# Side-chain swaps in a minibinder against phosphoglycolate phosphatase

The starting design is a 63-residue helical minibinder that lays its first and third helices against phosphoglycolate phosphatase from Desulfuromonadia.

Target: MEMRYNKKKPVRALLFDLDGTLLRVDMSRFIPSYVEGLAQYSGAYAKPKKFIRAKLGSIRNLLKTSGDGIMSNEARITSYLQAELDMPEQALVEMFQRYAAERLEELREFVRPIPLAKKILQDCRQLNLPLVLATNPVFPEFMIRARLRWAGLDDIPFDYLTSTENSCYCKPESEYFHEISNYLQVKPENCLMIGNDAHQDMAATAIGMQTFLVDTWLIETEGAQWPYHGRGDHNALQHFLSQRLAGE

Starting binder: MPDSFSISFSQFLEILLDMFRDDDIDDEDSEKEYATLLKEGLNISDEDAPKILSLFFKAIRSR

Predicted starting complex, target first:
């Protein structure tokens, strides 16, 4: 469902989804390789199968239950894993640190750059607007920054990125988008959310954010239909931004 | 590019959790069944489906 306004609100912040918008991730190989690799560090606390089930369950728990605005997504994952695995918090922290140091780079082969993404971000950076990486905060920051590096985007200075450490909610919850708007001190109607998921990303419309649906690698899932202010492939996105942000 | 780049993380996560729902998932008959589900349910390629399953069943069987 496409929305058109007779008057357009000024854009004072840019929010970009990551996977399918700024880079590509082969999720069918990335996720299994990540959880299997991590499970090798569960040691005496859990067999790999039990750890993998608990880790996947912890992420599903973030996506299927509402946050409370108090516990971070990181704390919610840690609490879930501790309950399922009898692992002390210190053991979980050490596990993630060792994985990051020893095996994280094995995931590099599942990430591909999107050729126009870097140019689009460089053009946006020239506009002196807050630039936010609004990826669903189900991964820790080190994994998000690794994907940026593997896609050649690590030299783009984002003013904020959403991760398990700094977020209490997930897409499509309105509170997720409110947390970004509040952090930036920018009204939702002055934020532009750009993403490829017709439900998860376009739900930003529910709090009055402007939206662009990037449909090169479109994800359409069952659920609520959300309006958007623009839609198209990455070329159309580049054109939309150049026109929409002219005179900023 | 392979269709595996267009898979919703949320949808894929539900399939993975279903695979780990049953304690007998790690036998060869279960492995073939889940290979079929990945190929037909998520349009994962004939090349990629065995790779995904090999990672999971290797980890399960190494214990």
């Amino acid at each position: 469902m496409e929305m058109r306004y007779n008057k357009k609100k000024p854009v004072r912040a840019l929010l970009f989804d990551l996977d399918g918008t700024l880079l590509r991730v082969d999720m069918s190989r990335f996720i299994p390789s990540y959880v299997e690799g991590l499970a090798q560090y569960s040691g005496a606390y859990a067999k790999p199968k039990k750890f993998i089930r608990a880790k996947l369950g912890s992420i599903r728990n973030l996506l299927k239950t509402s946050g409370d605005g108090i516990m971070s997504n990181e704390a919610r994952i840690t609490s879930y894993l501790q309950a399922e695995l009898d692992m002390p918090e210190q053991a979980l922290v050490e596990m993630f640190q060792r994985y990051a140091a020893e095996r994280l780079e094995e995931l590099r082969e599942f990430v591909r750059p999107i050729p126009l993404a870097k140019k689009i971000l460089q053009d946006c950076r020239q506009l002196n607007l807050p630039l936010v990486l609004a990826t669903n905060p189900v991964f820790p920051e080190f994994m998000i920054r690794a994907r940026l590096r593997w896609a050649g985007l690590d030299d783009i200075p984002f003013d904020y990125l959403t991760s398990t450490e700094n977020s209490c909610y997930c897409k499509p919850e309105s509170e997720y988008f409110h947390e970004i708007s509040n952090y930036l001190q920018v009204k939702p109607e002055n934020c532009l959310m750009i993403g490829n998921d017709a439900h998860q990303d376009m739900a930003a419309t529910a709090i009055g954010m402007q939206t662009f649906l990037v449909d090169t690698w479109l994800i359409e899932t069952e659920g609520a239909q959300w309006p958007y202010h623009g839609r198209g492939d990455h070329n159309a996105l580049q054109h939309f931004l150049s026109q929409r942000l002219a005179g900023e | 590019m392979p269709d595996s780049f267009s898979i919703s993380f949320s949808q894929f996560l539900e399939i993975l959790l279903d695979m780990f729902r049953d304690d007998d998932i790690d036998d060869e008959d279960s492995e073939k069944e889940y290979a079929t589900l990945l190929k037909e349910g998520l349009n994962i390629s004939d090349e990629d489906a065995p790779k995904i399953l090999s990672l999971f069943f290797k980890a399960i069987r190494s214990r």

The binder's first helix supplies F9, F12, L13, L16, L17 and F20 to a largely hydrophobic target surface, while its E14 pairs with target R60. The third helix rests around target P32. All structures and binding effects here are computed and would need experimental confirmation.

Swaps always name binder residues, and each variant is built on and compared with the best design so far.

## P2F/F20A

Problem: Real talk, is P2F/F20A bad news for predicted binding?

Solution: No, good news: predicted binding rises sharply, and both swaps carry forward. In the binder's opening loop, P2 has no lasting contact, whereas F2 lies against target D26 and R112. On the first helix, A20 gives up the phenylalanine's contacts with target K49 and I52 but keeps its backbone hydrogen bond to R53. A new aromatic anchor may help, as may relief from crowding; the two cannot be separated here.

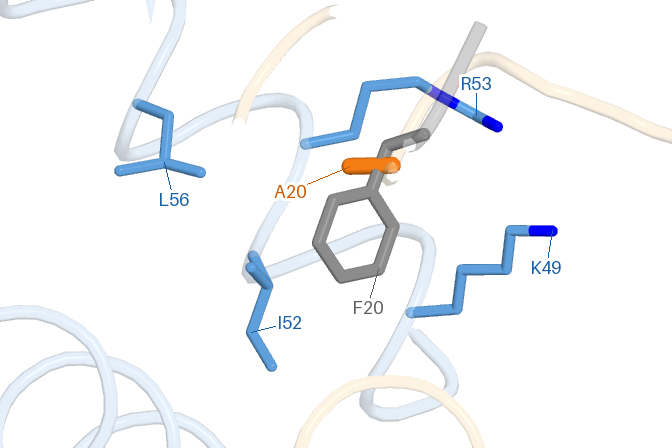
F20A beside target K49, I52, R53 and L56, with the old side chain gray, the new one orange and target residues blue. Each close-up shows one of several predicted models, with close polar atoms joined by dashes; some don't hold up in repeat predictions, and the text doesn't count them.

## F9L/F12M

Problem: Is the binder predicted to bind better with F9L/F12M?

Solution: No, worse, so the variant is dropped. L9 keeps target I31 and picks up M27 but no longer reaches I59 or L63. M12 trades target P32 for I31. Both replacements are hydrophobic, which suggests that this surface also rewards the breadth of an aromatic ring.

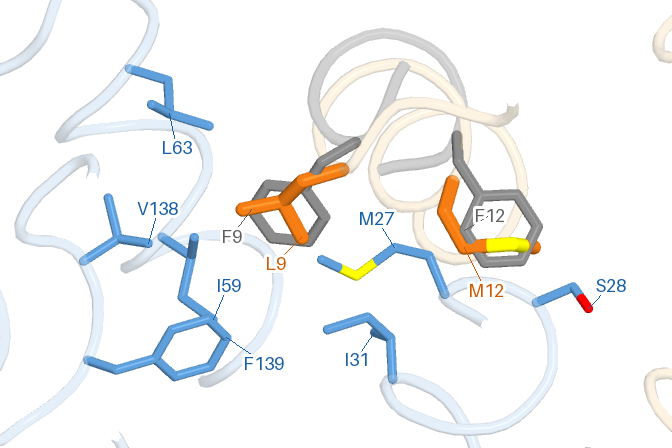
F9L/F12M among target M27, S28, I31, I59 and L63.

## F5D/F12M

Problem: Up, down or flat: how does F5D/F12M affect modelled binding?

Solution: Down, and neither swap is kept. Loop residue F5 only grazes target R24 and D26, and D5 finds no stable partner. M12 retains target M27, S28 and P32 and adds I31. These contacts do not clearly explain the decline, though flexible methionine may fit less firmly than a ring.

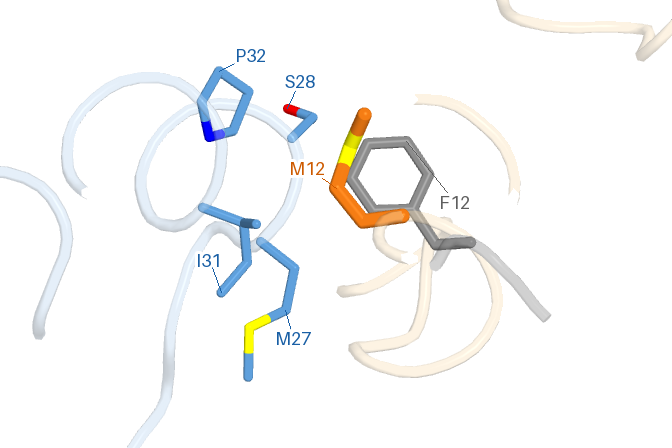
F12M beside target M27, S28, I31 and P32.

## F5D/I60L/S62G

Problem: Tell me whether F5D/I60L/S62G leaves predicted binding better or worse.

Solution: Better, and all three swaps carry forward. This time D5 forms a salt bridge with target R24 and touches W217. On the third helix, L60 keeps the isoleucine's packing against target K49 and I52 and adds a hydrogen bond between its backbone and that of K49. Position 62 stays peripheral. Either new polar link could contribute, but D5's evidently depends on its setting.

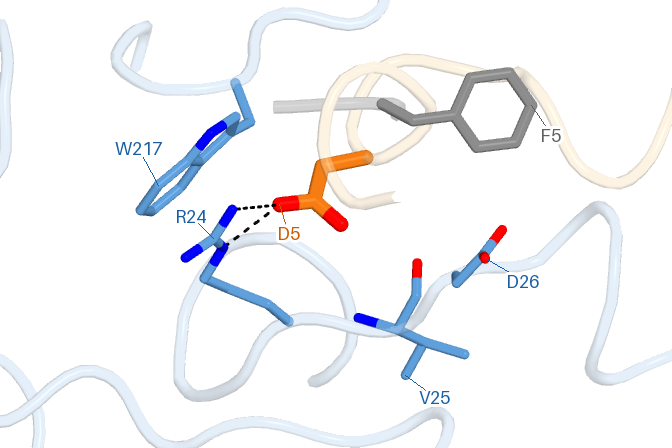
F5D near target R24, D26 and W217, with the old binder laid onto the new pose.

## S10E/E14D

Problem: Is S10E/E14D bad news for computed binding?

Solution: No, it's neutral news, and the best design so far stands. On the first helix, E10 gains a salt bridge with target K64. The shorter D14 still pairs with target R60 but stops packing against it. A gain and a loss may cancel, or both may be small.

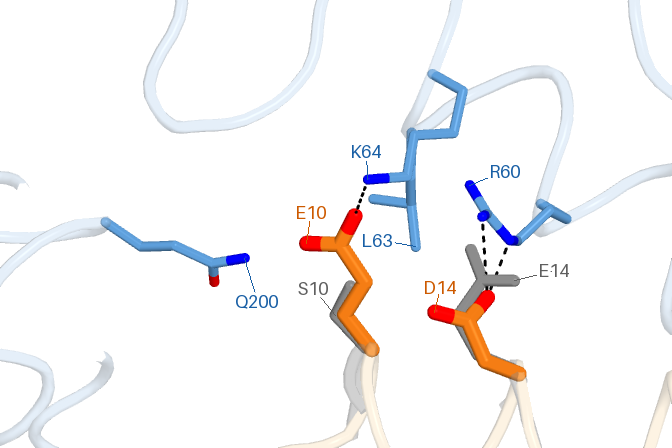
S10E/E14D near target R60, L63, K64 and Q200.

## S6G/L16F

Problem: Does the model have the binder binding better with S6G/L16F?

Solution: Yes, better, and both swaps carry forward. F16 keeps the leucine's contacts with target I31 and P32 and extends to S28. G6, like the serine, only skims the target loop around L218, while binder S8 now meets target I219 and binder F9 reaches target F139. The larger ring may fill the interface more fully, and glycine may let the loop settle.

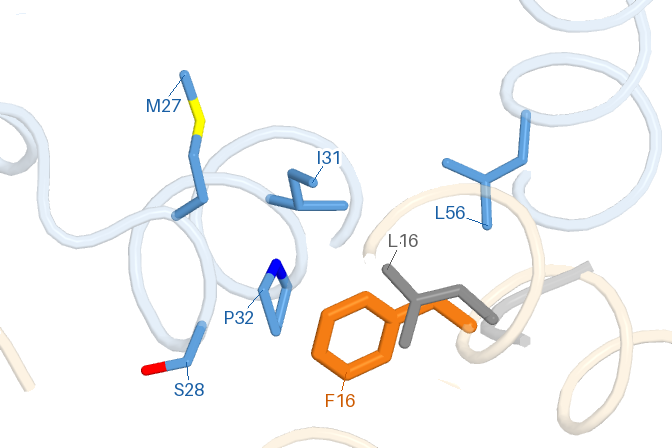
L16F beside target M27, S28, I31, P32 and L56.

## D46A/D48S

Problem: Up, down or flat: where does D46A/D48S send predicted binding?

Solution: Down, so both aspartates stay. Position 46 makes no lasting target contact either way. On the third helix, D48 forms a salt bridge with target R29 that uncharged serine cannot replace, and binder I52 also loses its contact with that arginine. The missing charge pair is a plausible cause.

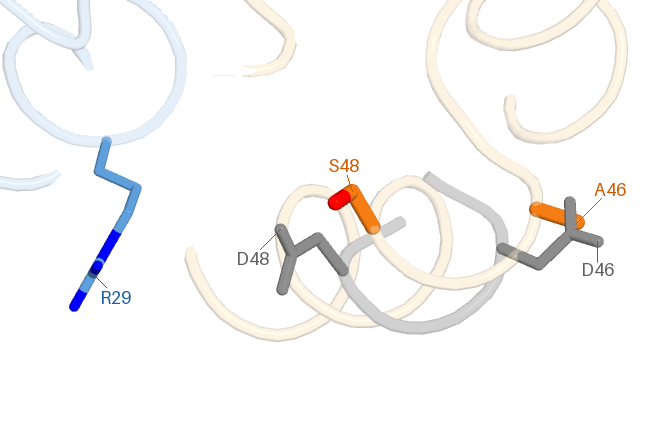
D46A/D48S with target R29.

## S10E/R21D/K51D

Problem: Does S10E/R21D/K51D leave modelled binding better or worse?

Solution: Much worse, and the variant is discarded. E10 touches target L63 and hydrogen-bonds to Q200. D21 replaces an arginine lying near the like-charged target R60 and pairs with R53, while position 51 still only brushes target R29. These changes look favorable or harmless. Binder L60 does lose its backbone bond to target K49, and binder F2 its contact with target V111, but the contacts hardly explain so large a fall.

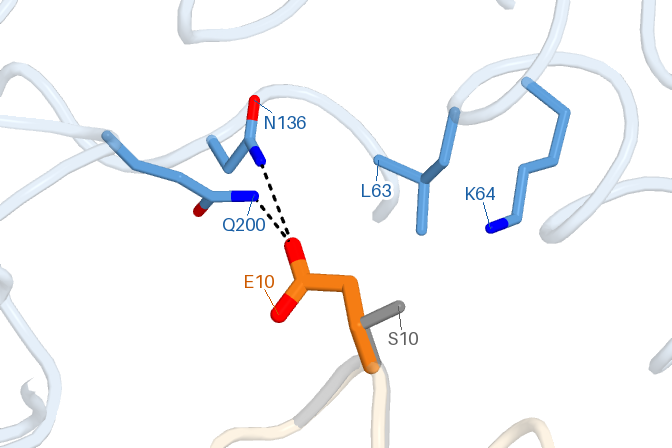
S10E near target L63, K64, N136 and Q200.

## I7V/F12M/L42W

Problem: Real talk, is I7V/F12M/L42W bad news in the predictions?

Solution: Yes, predicted binding suffers, and nothing is kept. Loop position 7 remains marginal beside target I219, and position 42 on the second helix stays clear of the target. M12 holds target M27 and S28 but loses I31. That thinner packing is the most visible suspect, although bulky W42 could also disturb the binder's fold.

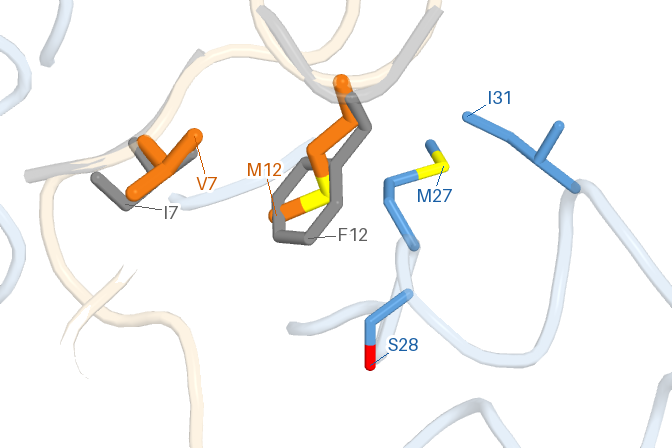
I7V/F12M with target M27, S28 and I31.

## F12M/E14D

Problem: Is binding expected to be better with F12M/E14D?

Solution: No, far worse, so the variant is dropped. M12 again falls short of target I31, and D14 keeps the salt bridge to target R60 without the glutamate's packing. Two contacts along the same helix are weakened together, which may loosen its seating.

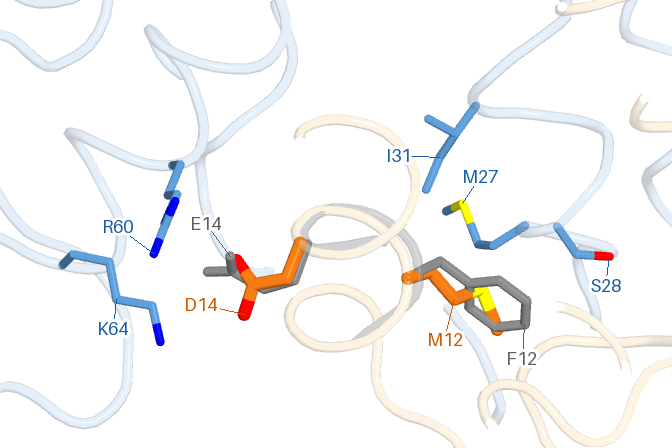
F12M/E14D near target M27, S28, I31, R60 and K64.

## F12M/P50Q

Problem: Up, down or flat: what does F12M/P50Q do to computed binding?

Solution: Steeply down, and neither swap survives. M12 loses target I31, while third-helix position 50 has no lasting target contact as either residue. Elsewhere, binder F2 slips from target F110 and V111, and binder K51 approaches the like-charged target R29. Removing proline may shift the helix. Still, every variant with F12M has lost ground, which points toward keeping the ring.

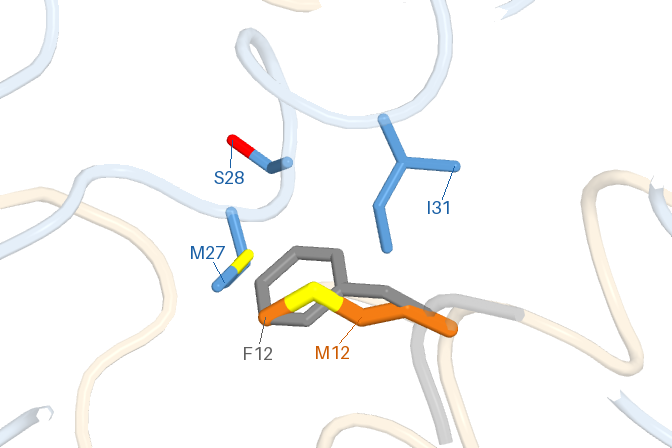
F12M beside target M27, S28 and I31.

## E14D/R21D

Problem: Tell me whether E14D/R21D makes predicted binding better or worse.

Solution: Worse, so it is set aside. D21 again pairs with target R53, while D14 gives up packing on target R60 and binder S8 leaves target I219. Both variants with R21D have fared poorly, so matching charges on this basic patch appears insufficient by itself.

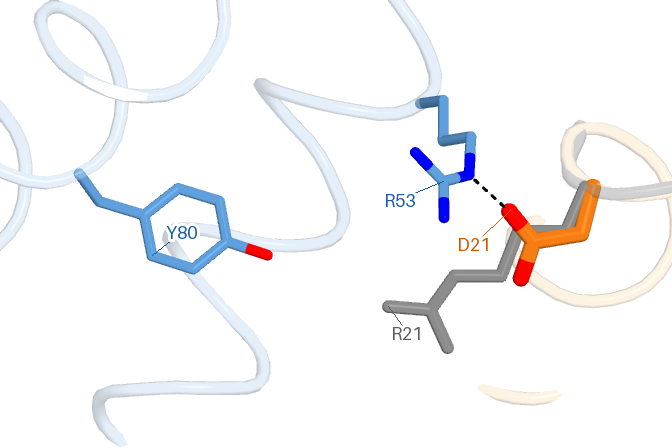
R21D near target R53 and Y80.

## I7V/S10E

Problem: Is I7V/S10E bad news for modelled binding?

Solution: No, it's neutral news, and the best design so far is unchanged. V7 grazes target I219 just as isoleucine does. E10 adds contact with target L63 and a hydrogen bond to Q200, with no evident benefit. At the edge of an interface, such a bond may merely replace one with water.

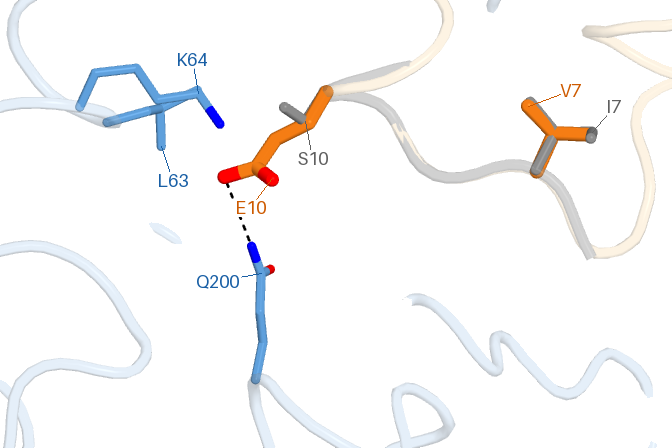
I7V/S10E with target L63, K64 and Q200.

## F9L/E14D/I25P

Problem: Does computed binding get better with F9L/E14D/I25P?

Solution: No, it gets far worse, and the swaps are dropped. F9 spans target M27, I31, I59, L63 and F139, whereas L9 touches only I31. D14 pairs with both target R60 and K64 but loses its packing, and loop position 25 stays off the target. The extra salt bridge apparently cannot make up for an underfilled hydrophobic pocket, though proline may also strain the loop.

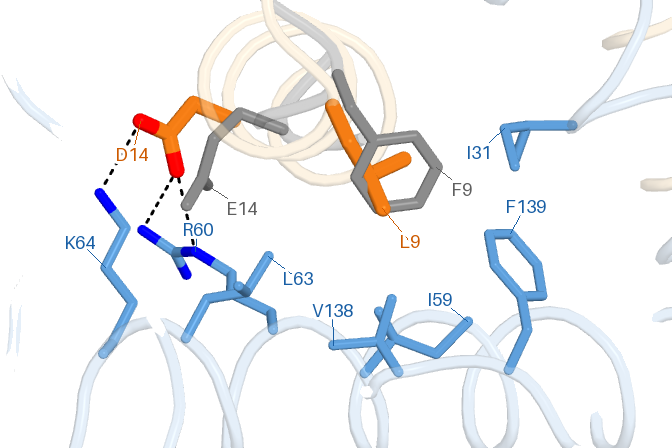
F9L/E14D among target I31, I59, R60, L63, K64 and F139.

## M1D/E14D

Problem: Up, down or flat: how is M1D/E14D predicted to affect binding?

Solution: Far down, so neither is kept. The terminal position 1 makes only glancing contacts before and after. D14 once more loses packing on target R60, and binder I52 parts from target R29. These modest changes do not account for the size of the drop.

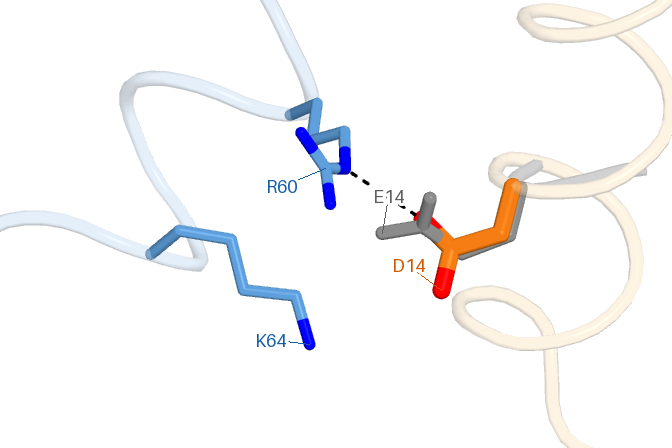
E14D beside target R60 and K64.

## F2W/S10L

Problem: Does F2W/S10L leave expected binding better or worse?

Solution: Neither; predicted binding looks about equal, and the variant is not adopted. W2 covers the same target residues as F2: R24, V25, D26, F110, V111 and R112. L10 settles against target L63 and K64, which serine only brushes. Phenylalanine seems large enough already, and position 10 looks tolerant.

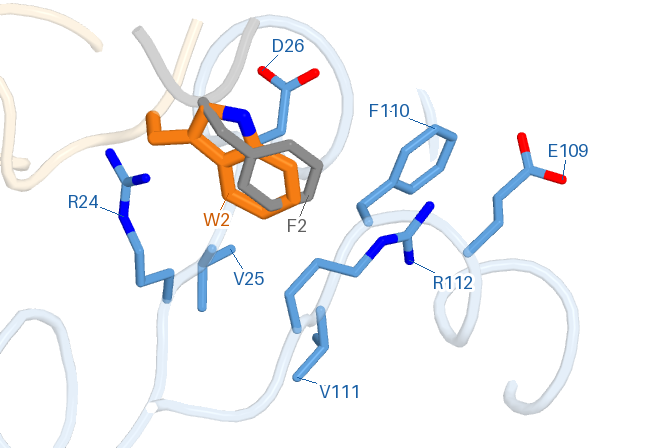
F2W against target R24, V25, D26, F110, V111 and R112.

## S8Y/I52T/L60D

Problem: Real talk, is S8Y/I52T/L60D bad news for predicted binding?

Solution: Yes, it suffers heavily in the model, and the variant is discarded. Y8 keeps target I219 and adds T221. Binder T52 hydrogen-bonds to the backbone of target S28 and touches P32, but loses R29. D60 contacts target K47 and K49 while leaving target I52, and binder A59 lifts from target E36. Making two hydrophobic positions polar probably costs the third helix more than its hydrogen bonds repay.

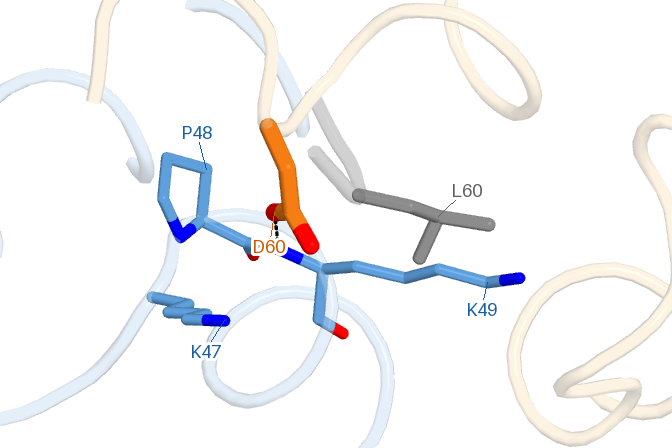
L60D near target K47, P48 and K49, with the old binder laid onto the new pose.

## D3Q/R21H/L55T

Problem: Is the binder predicted to bind better with D3Q/R21H/L55T?

Solution: No, worse, so the swaps are not kept. Q3 loses the aspartate's faint contact with target R24. H21 still rests on target R53 and removes the like-charge approach to R60. On the third helix, smaller, polar T55 loses the leucine's contact with target P32, a likely but unisolated cause.

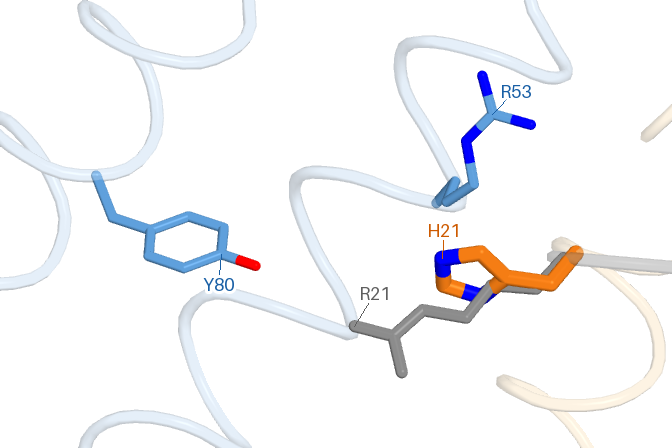
R21H near target R53 and Y80.

## What the predictions favor

The best design overall carries P2F/F5D/S6G/L16F/F20A/I60L/S62G. It is predicted to bind far better than the start, with a confidently modelled interface.

Final binder: MFDSDGISFSQFLEIFLDMARDDDIDDEDSEKEYATLLKEGLNISDEDAPKILSLFFKALRGR

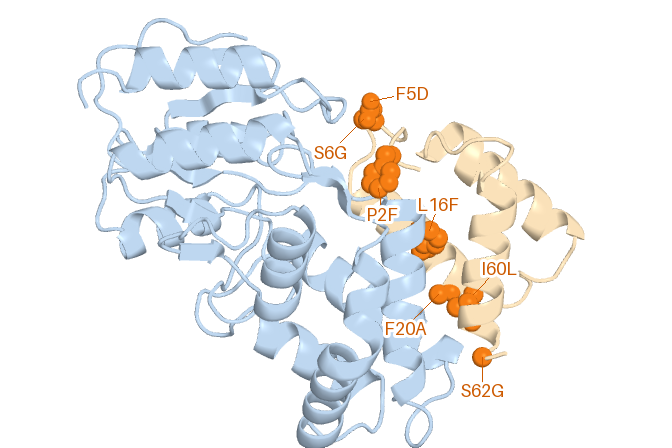
The final complex, with the target pale blue, the binder pale orange and side chains that differ from the start as orange spheres.

The predictions favor an aromatic core: binder F9 between target M27, I31, I59, L63 and F139, with binder F12 and F16 over target S28 and I31. Binder L13 and L17 extend this surface along target L56, and alanine is enough at position 20. Binder position 2 suits a ring, either phenylalanine or tryptophan, between target R24 and R112. The third helix favors hydrophobic side chains at 52, 55, 56 and 60, facing the target from S28 and P32 across to K49 and I52.

Around this core, the predictions favor glutamate at binder position 14, long enough both to pair with target R60 and to pack against it, and aspartate at 48 opposite target R29. Because the swaps come in groups, each preference is an inference. The changes to avoid appear to be removing the rings at 9 or 12, making the third helix's contact face polar, and giving up close packing for extra salt bridges or hydrogen bonds.